Engineer: The target is the ZHER2 Affibody, an engineered protein derived from Staphylococcus aureus.

Target sequence: MGSSHHHHHHLQVDNKFNKEMRNAYWEIALLPNLNNQQKRAFIRSLYDDPSQSANLLAEAKKLNDAQAPK

Starting nanobody: AVQLQASGGGFVQPGGSLRLSCAASGFTSSIEVMGWFRQAPGKEREFVSAIYWSDGSTYYADSVKGRFTISRDNSKNTVYLQMNSLRAEDTATYYCAAGDLMEFLLDQEYLYWGQGTQVTVSS

Predicted complex (target, then binder):
């Protein structure tokens, strides 16, 4: 269990997971019709409970669409 | 301690171009993201662009997408912001920042910040 896990700790723990979560965070952060406070709220919720990522992203996109001009 | 040195600001006419540079010293492995924010007088500071250090993935605010390009030089721990087709609305103080992803997204007060460099787009 020893040394091979330390490679895991700083390389792989989240390369794939971090990419998916990273992309979800940025997807929210770059939504054009949310204000900064709304973006922070969704991102904090995603950070607090990553298992809800698909649901939170869908809700953020829904709010963004509802706030679009026209 | 990480220190960020931003440069390249100036005065330019609409439609012009500028290239900003941000060099990092004291670089640590805790830095995942480097990027740019800007703030015009009377407005909130806003995200402009970021680059993810490990794989070079880039992210842009909608207002600059297609006009600005962020890039990096890993050998110099430096990021660049190529700003093309500049508009009056791009007038702002531009700040380089570095840190981890959550700092960029949520806790920006904990980022390492460079001094601002002024970009003024005026006829």
């Amino acid at each position: 269990m020893g040394s091979s896990h330390h490679h895991h700790h700083h390389l792989q723990v989240d390369n794939k997971f971090n990419k998916e979560m990273r992309n979800a965070y940025w997807e929210i952060a770059l939504l054009p019709n949310l204000n900064n406070q709304q973006k922070r709220a969704f991102i904090r919720s995603l950070y607090d409970d990553p298992s809800q990522s698909a649901n939170l992203l869908a809700e953020a996109k829904k709010l963004n669409d509802a706030q679009a001009p026209k | 301690a990480v220190q960020l040195q931003a440069s390249g600001g100036g005065f330019v006419q609409p439609g012009g171009s500028l290239r900003l540079s941000c060099a990092a010293s004291g670089f640590t492995s805790s830095i995942e993201v480097m990027g740019w924010f800007r703030q015009a007088p009377g407005k909130e500071r806003e995200f402009v662009s970021a680059i993810y250090w490990s794989d070079g993935s880039t992210y842009y605010a909608d207002s600059v997408k297609g006009r600005f390009t962020i890039s990096r030089d890993n050998s110099k721990n430096t990021v660049y912001l190529q700003m093309n087709s500049l508009r009056a609305e791009d007038t702002a103080t531009y700040y380089c920042a570095a840190g981890d992803l959550m700092e960029f997204l949520l806790d920006q007060e904990y980022l390492y910040w460079g001094q601002g460099t002024q970009v003024t787009v005026s006829s």

Analyst: All structures and binding effects here are computed, and would need experiments to confirm them.

Engineer: Numbering sequentially along each chain, what does A50W do in the binder's CDR2?

Analyst: The starting design has no reliable pose, so A50's contacts are unknown. The modelled interaction gets weaker. This variant cannot be placed reliably either, leaving the cause unclear.

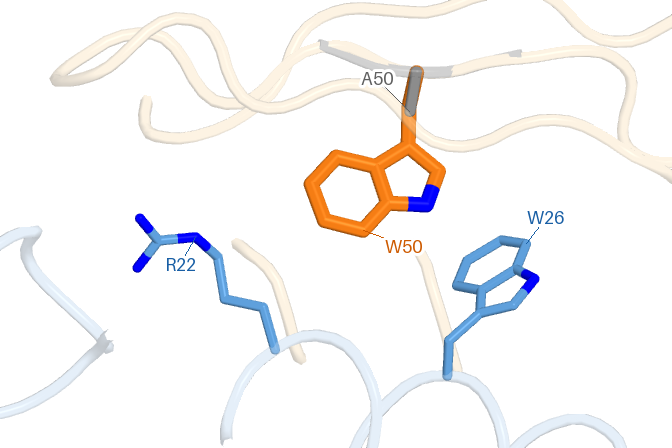
A50W near target R22 and W26, with the old side chain gray, the new one orange and target residues blue. These views use one predicted model apiece and draw its polar contacts as dashes; some don't hold up in repeat predictions, and the text doesn't count them.

Engineer: And A50Y, at the same position?

Analyst: It also weakens the modelled interaction, again without a dependable pose. Both results suggest limited room for a large ring here, and alanine stays.

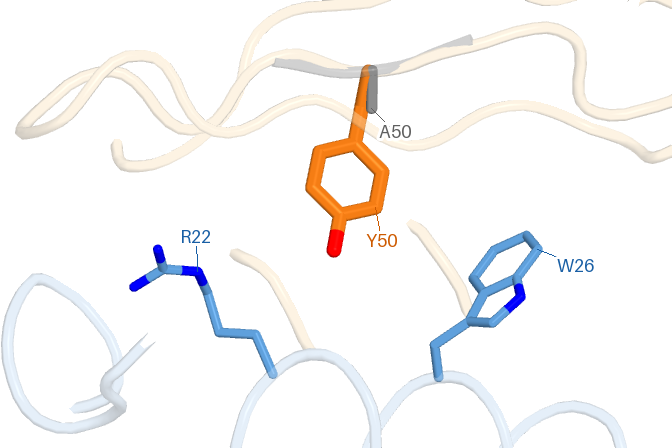
A50Y near target R22 and W26.

Engineer: What about S57D in CDR2, where the serine's contacts are also unknown?

Analyst: The modelled interaction gets stronger, making this the best design so far. A credible pose appears, with D57 lying against target K19 and forming salt bridges to K19 and R22. The carboxylate probably helps anchor the binder on this positively charged stretch of helix.

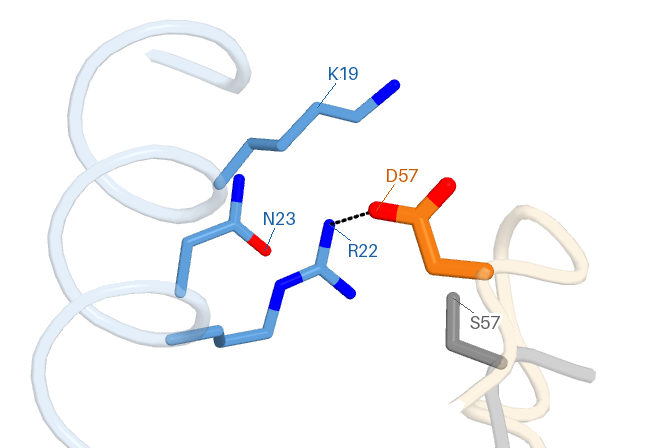
S57D with target K19, R22 and N23.

Engineer: On that design, V33I enlarges a CDR1 residue that only grazes target W26. What follows?

Analyst: A stronger modelled interaction, so I33 is kept. It still only brushes W26, but binder Y52 now packs against that ring and L105 moves from target A29 to I43. Binder L106 loses target K39, and D107 its salt bridge to target R40. The benefit may be indirect.

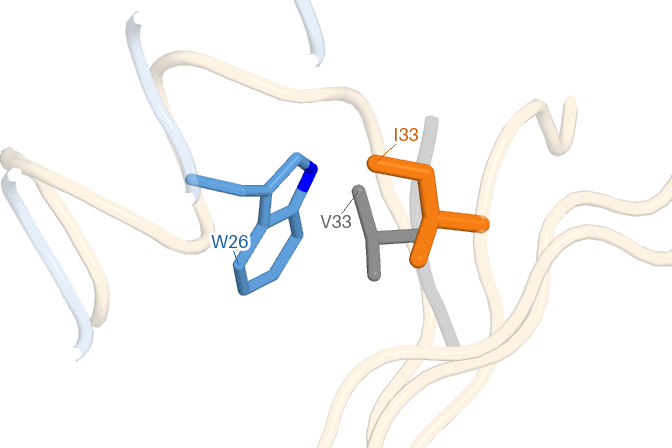
V33I beside target W26.

Engineer: How does S54Q/M102R/F104W fare?

Analyst: S54 in CDR2 has no stable contact. In CDR3, M102 rests on target F17 and Y25, and F104 on W26. The modelled interaction strengthens, and all three edits carry forward. Q54 remains free, R102 packs against target Y47 with a backbone hydrogen bond, and W104 keeps W26. Binder L101 and L105 gain backbone hydrogen bonds to target Y25 and I33 settles against W26, while Y52 loses W26 and Y59 its bond to target N23. Better seating of CDR3 may explain the gain, though no edit is isolated.

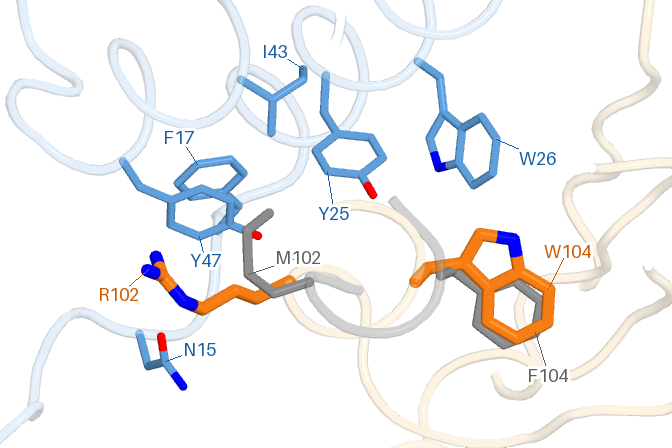
M102R and F104W with target F17, Y25, W26 and Y47.

Engineer: What happens with Y59H/L101I/L105F?

Analyst: Y59 in CDR2 lies against target W26. In CDR3, L101 touches target R22, Y25 and W26, while L105 touches Y25 and has backbone hydrogen bonds to Y25 and R40. The modelled interaction comes out weaker, so the edits are dropped. H59 adds a hydrogen bond to W26 and F105 reaches target W26 and A29, but I101 loses R22 and binder D55 loses its salt bridge to target K19. Those losses may outweigh the additions.

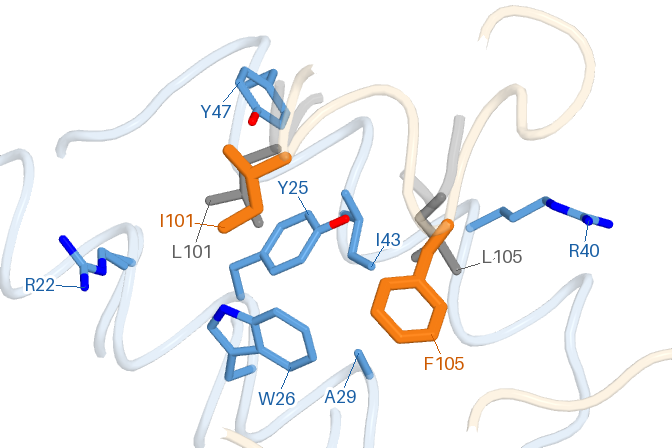
L105F and L101I with target R22, Y25, W26, A29 and R40.

Engineer: And Y52F/D57E/L106K?

Analyst: In CDR2, Y52 leans on target R22 and D57 forms a salt bridge with it. L106 in CDR3 contacts target R40, I43 and Y47. The modelled interaction becomes far weaker, and the pose is uncertain. Lysine would plausibly suit neither nonpolar I43 nor positive R40, but the other edits may contribute.

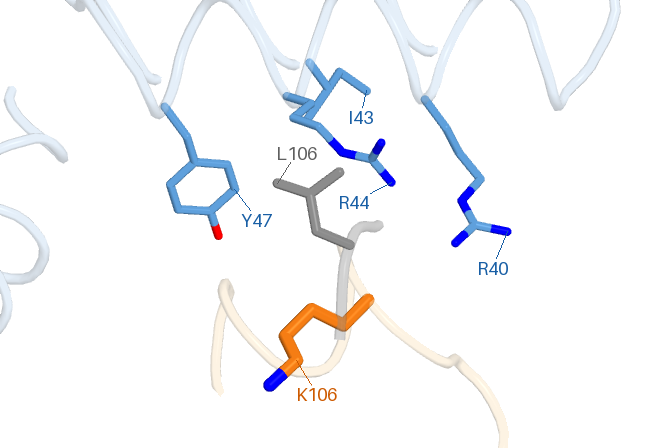
L106K with target R40, I43, R44 and Y47.

Engineer: I33V/R102K/W104F changes two binder residues touching target W26, plus R102 on target Y47. What is predicted?

Analyst: The modelled interaction is weaker than for the best design so far. K102 and F104 preserve their predecessors' contacts, and binder Y52 gains a hydrogen bond to W26. However, V33 loses W26 and binder L106 loses Y47, so looser packing may be responsible.

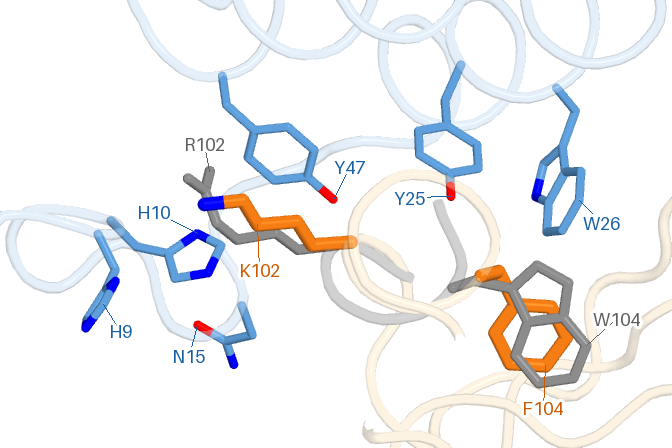
R102K and W104F with target Y25, W26 and Y47.

Engineer: What about I33V/Y52V/R102W, where the old residues touch target W26, R22 and Y47, respectively?

Analyst: That weakens the modelled interaction greatly. Both valines retain those partners, but the pose shifts. W102 spreads over target I43, R44, Y47 and H8 of the histidine tag, without the backbone hydrogen bond to Y47. Binder L105 loses its backbone bond to target R40, although L106 gains one. The bulky ring may displace CDR3.

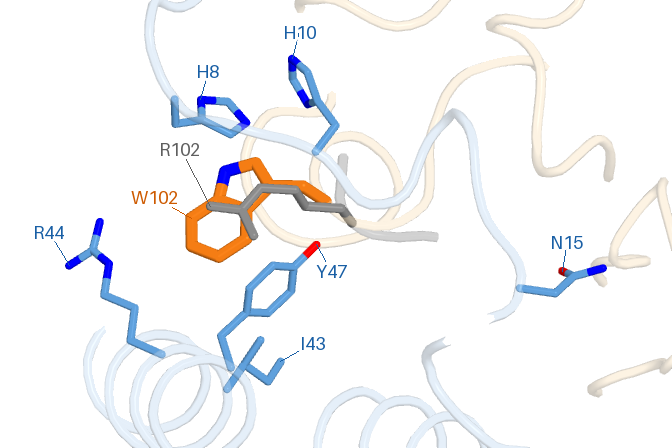
R102W with target H8, I43, R44 and Y47.

Engineer: Y52S/E103D/Y110E removes the binder ring resting on target R22 and changes two CDR3 residues without lasting contacts. How does it compare?

Analyst: The modelled interaction gets stronger, and this becomes the best design so far. None of the new residues holds a contact, while binder D57 loses its salt bridge to R22 and L106 loses target Y47. Added negative charge might suit this basic site, but the contacts do not explain the gain.

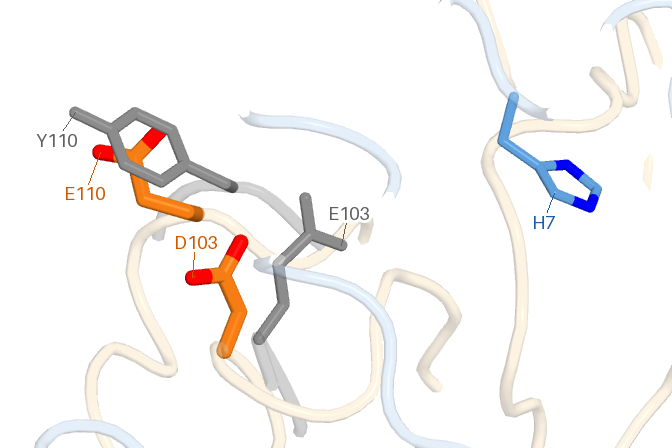
Y110E and E103D with target H7.

Engineer: What does R102W do alone on this design, where the arginine still packs and bonds with target Y47?

Analyst: It makes the modelled interaction far weaker. W102 keeps both Y47 contacts and adds target H9 and R44, but binder W104 comes off target W26. Arginine stays, perhaps because its flexible chain fits without disturbing the neighbouring packing.

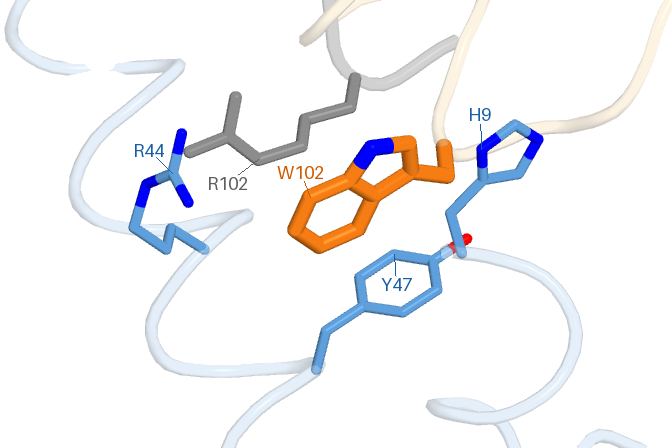
R102W with target H9, R44 and Y47.

Engineer: And S29D/I33V/Q108P?

Analyst: S29 in CDR1 and Q108 in CDR3 have no persistent contacts, and I33 touches target W26. The modelled interaction is essentially unchanged, so the variant is not adopted. V33 still meets W26, D29 just skims target K16 and P108 stays free, consistent with a largely unaltered interface.

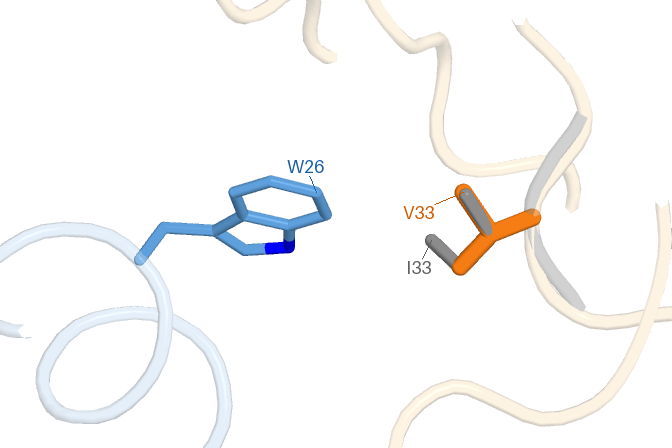
I33V beside target W26, with the old binder overlaid on the new pose.

Engineer: S29D/D100G/Q108P includes D100 in CDR3, and none of the old residues holds on to the target. What results?

Analyst: A weaker modelled interaction. The new residues make no stable contacts either, so contacts offer no explanation. Glycine loosens a backbone and proline restricts it, and together they might alter CDR3's shape.

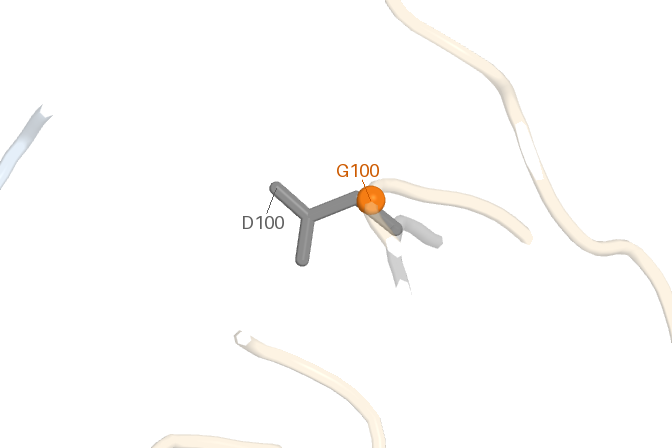
D100G, with no target residue close enough to draw.

Engineer: D55E lengthens a CDR2 acid that forms salt bridges with target K19 and R22. Does that matter?

Analyst: The modelled interaction stays about level, and D55 remains. E55 loses K19 but keeps the R22 bridge and packs against that arginine, which may compensate.

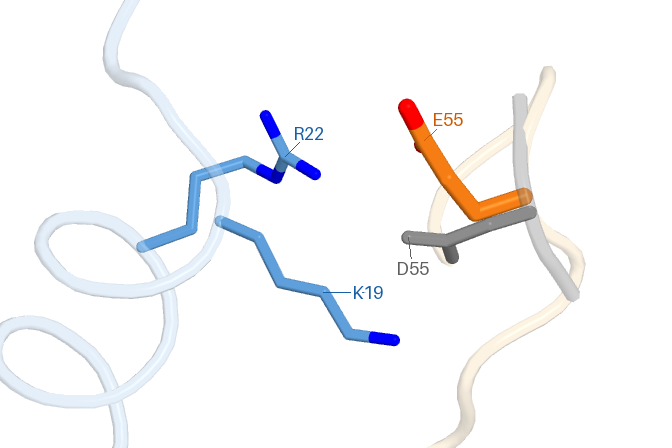
D55E with target K19 and R22.

Engineer: What about E32I/D55T/R102F?

Analyst: E32 in CDR1 lightly touches target K16, D55 pairs with target K19 and R22, and R102 holds Y47. The modelled interaction weakens sharply, with no trustworthy pose. Removing acids near positive residues and putting a ring at binder position 102 are both plausible causes.

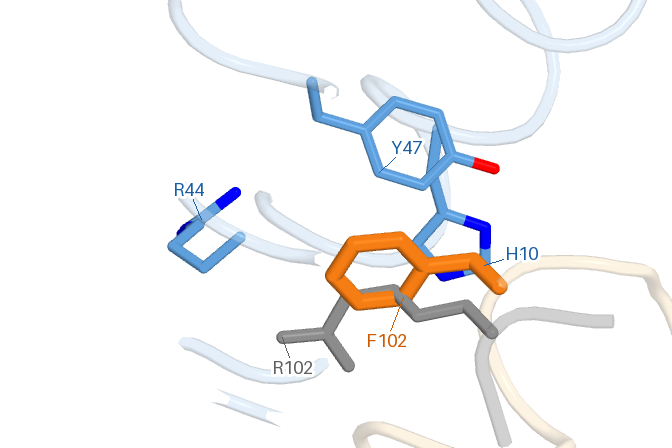
R102F with target H10, R44 and Y47.

Engineer: How does Y59N/R102L/L106I compare?

Analyst: Y59 covers target W26 and L30, R102 meets Y47, and L106 lies against target R40, I43 and R44. Here the modelled interaction is much weaker, and the new contacts cannot be assigned. Losing the aromatic ring or reshaping the CDR3 side chains could spoil the fit.

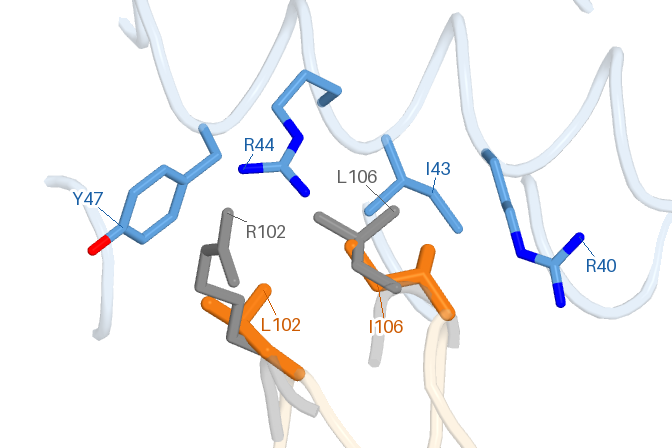
L106I and R102L with target R40, I43, R44 and Y47.

Engineer: And D55W/Y59A/L105K?

Analyst: D55 bridges to target K19 and R22, and Y59 rests on W26 and L30. L105 contacts target K39, R40 and I43, with a backbone hydrogen bond to Y25. The modelled interaction gets far weaker, leaving no reliable placement. Lost charge pairing, lost ring packing and a lysine facing positive residues could each contribute.

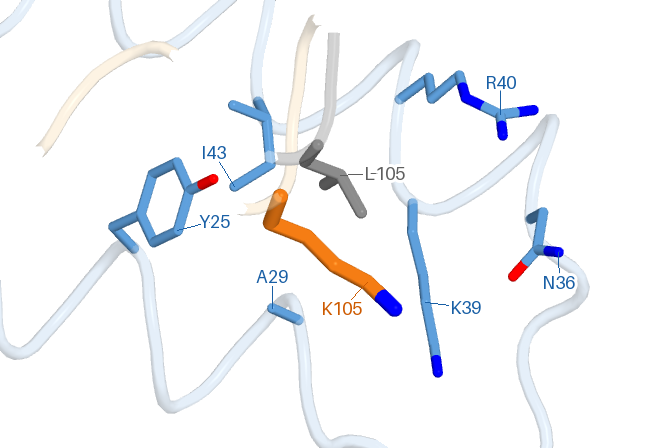
L105K overlaid on the earlier design's pose, with target Y25, K39, R40 and I43.

Engineer: What does S29D/I33V/D100G do? Of these binder residues, only I33 has a steady partner, target W26.

Analyst: The modelled interaction grows stronger, and the edits are kept. D29 makes a backbone hydrogen bond with target K16, V33 retains W26 and G100 remains free, while binder Q54 now packs against target R22. These new contacts may help. Each edit also appeared alongside Q108P without a gain, so the combination, or retaining Q108, seems to matter.

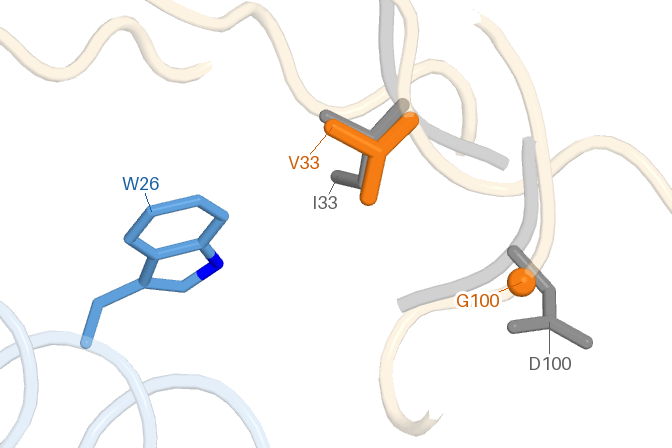
I33V and D100G with target W26.

Engineer: Which design is best overall?

Analyst: That last variant, which carries S29D/Y52S/S54Q/S57D/D100G/M102R/E103D/F104W/Y110E, with position 33 back to valine. Its modelled interaction is far stronger than the starting design's, and its interface is confidently predicted.

Final sequence: AVQLQASGGGFVQPGGSLRLSCAASGFTDSIEVMGWFRQAPGKEREFVSAISWQDGDTYYADSVKGRFTISRDNSKNTVYLQMNSLRAEDTATYYCAAGGLRDWLLDQEELYWGQGTQVTVSS

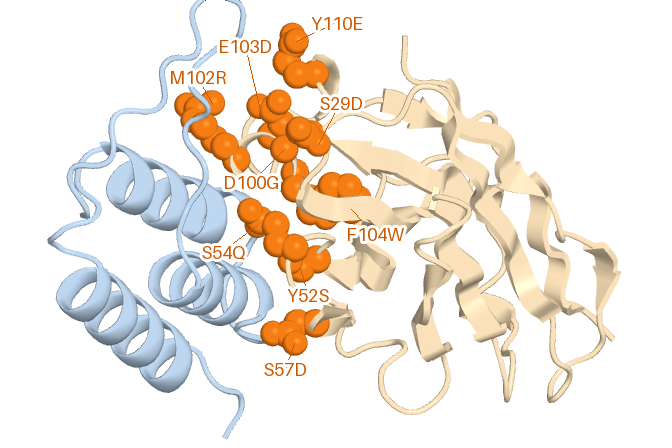
The whole final complex, with the target pale blue, the binder pale orange and side chains that differ from the start as orange spheres.

Engineer: What does this target want from a binder?

Analyst: The predictions favor acids at binder positions 55 and 57, facing target K19 and R22. Aspartate at 57 helps as a single edit, and 55 accepts either acid. Target W26 is surrounded by nonpolar and aromatic binder side chains: V33, A50, Y59, L101, W104 and framework F47. Position 33 accommodates valine or isoleucine, depending on the surrounding sequence.

In CDR3, the models favor leucines at 101 and 105, making backbone hydrogen bonds to target Y25, and arginine at 102 against target Y47. Binder L105 and L106 cover target I43 and the neighbouring basic side chains.

The predictions argue against large rings at binder position 50 and tryptophan at 102. Less certainly, since the edits came in groups, they disfavor lysine at 105 or 106, other hydrophobic replacements at 102, and losing the acid at 55 or the tyrosine at 59.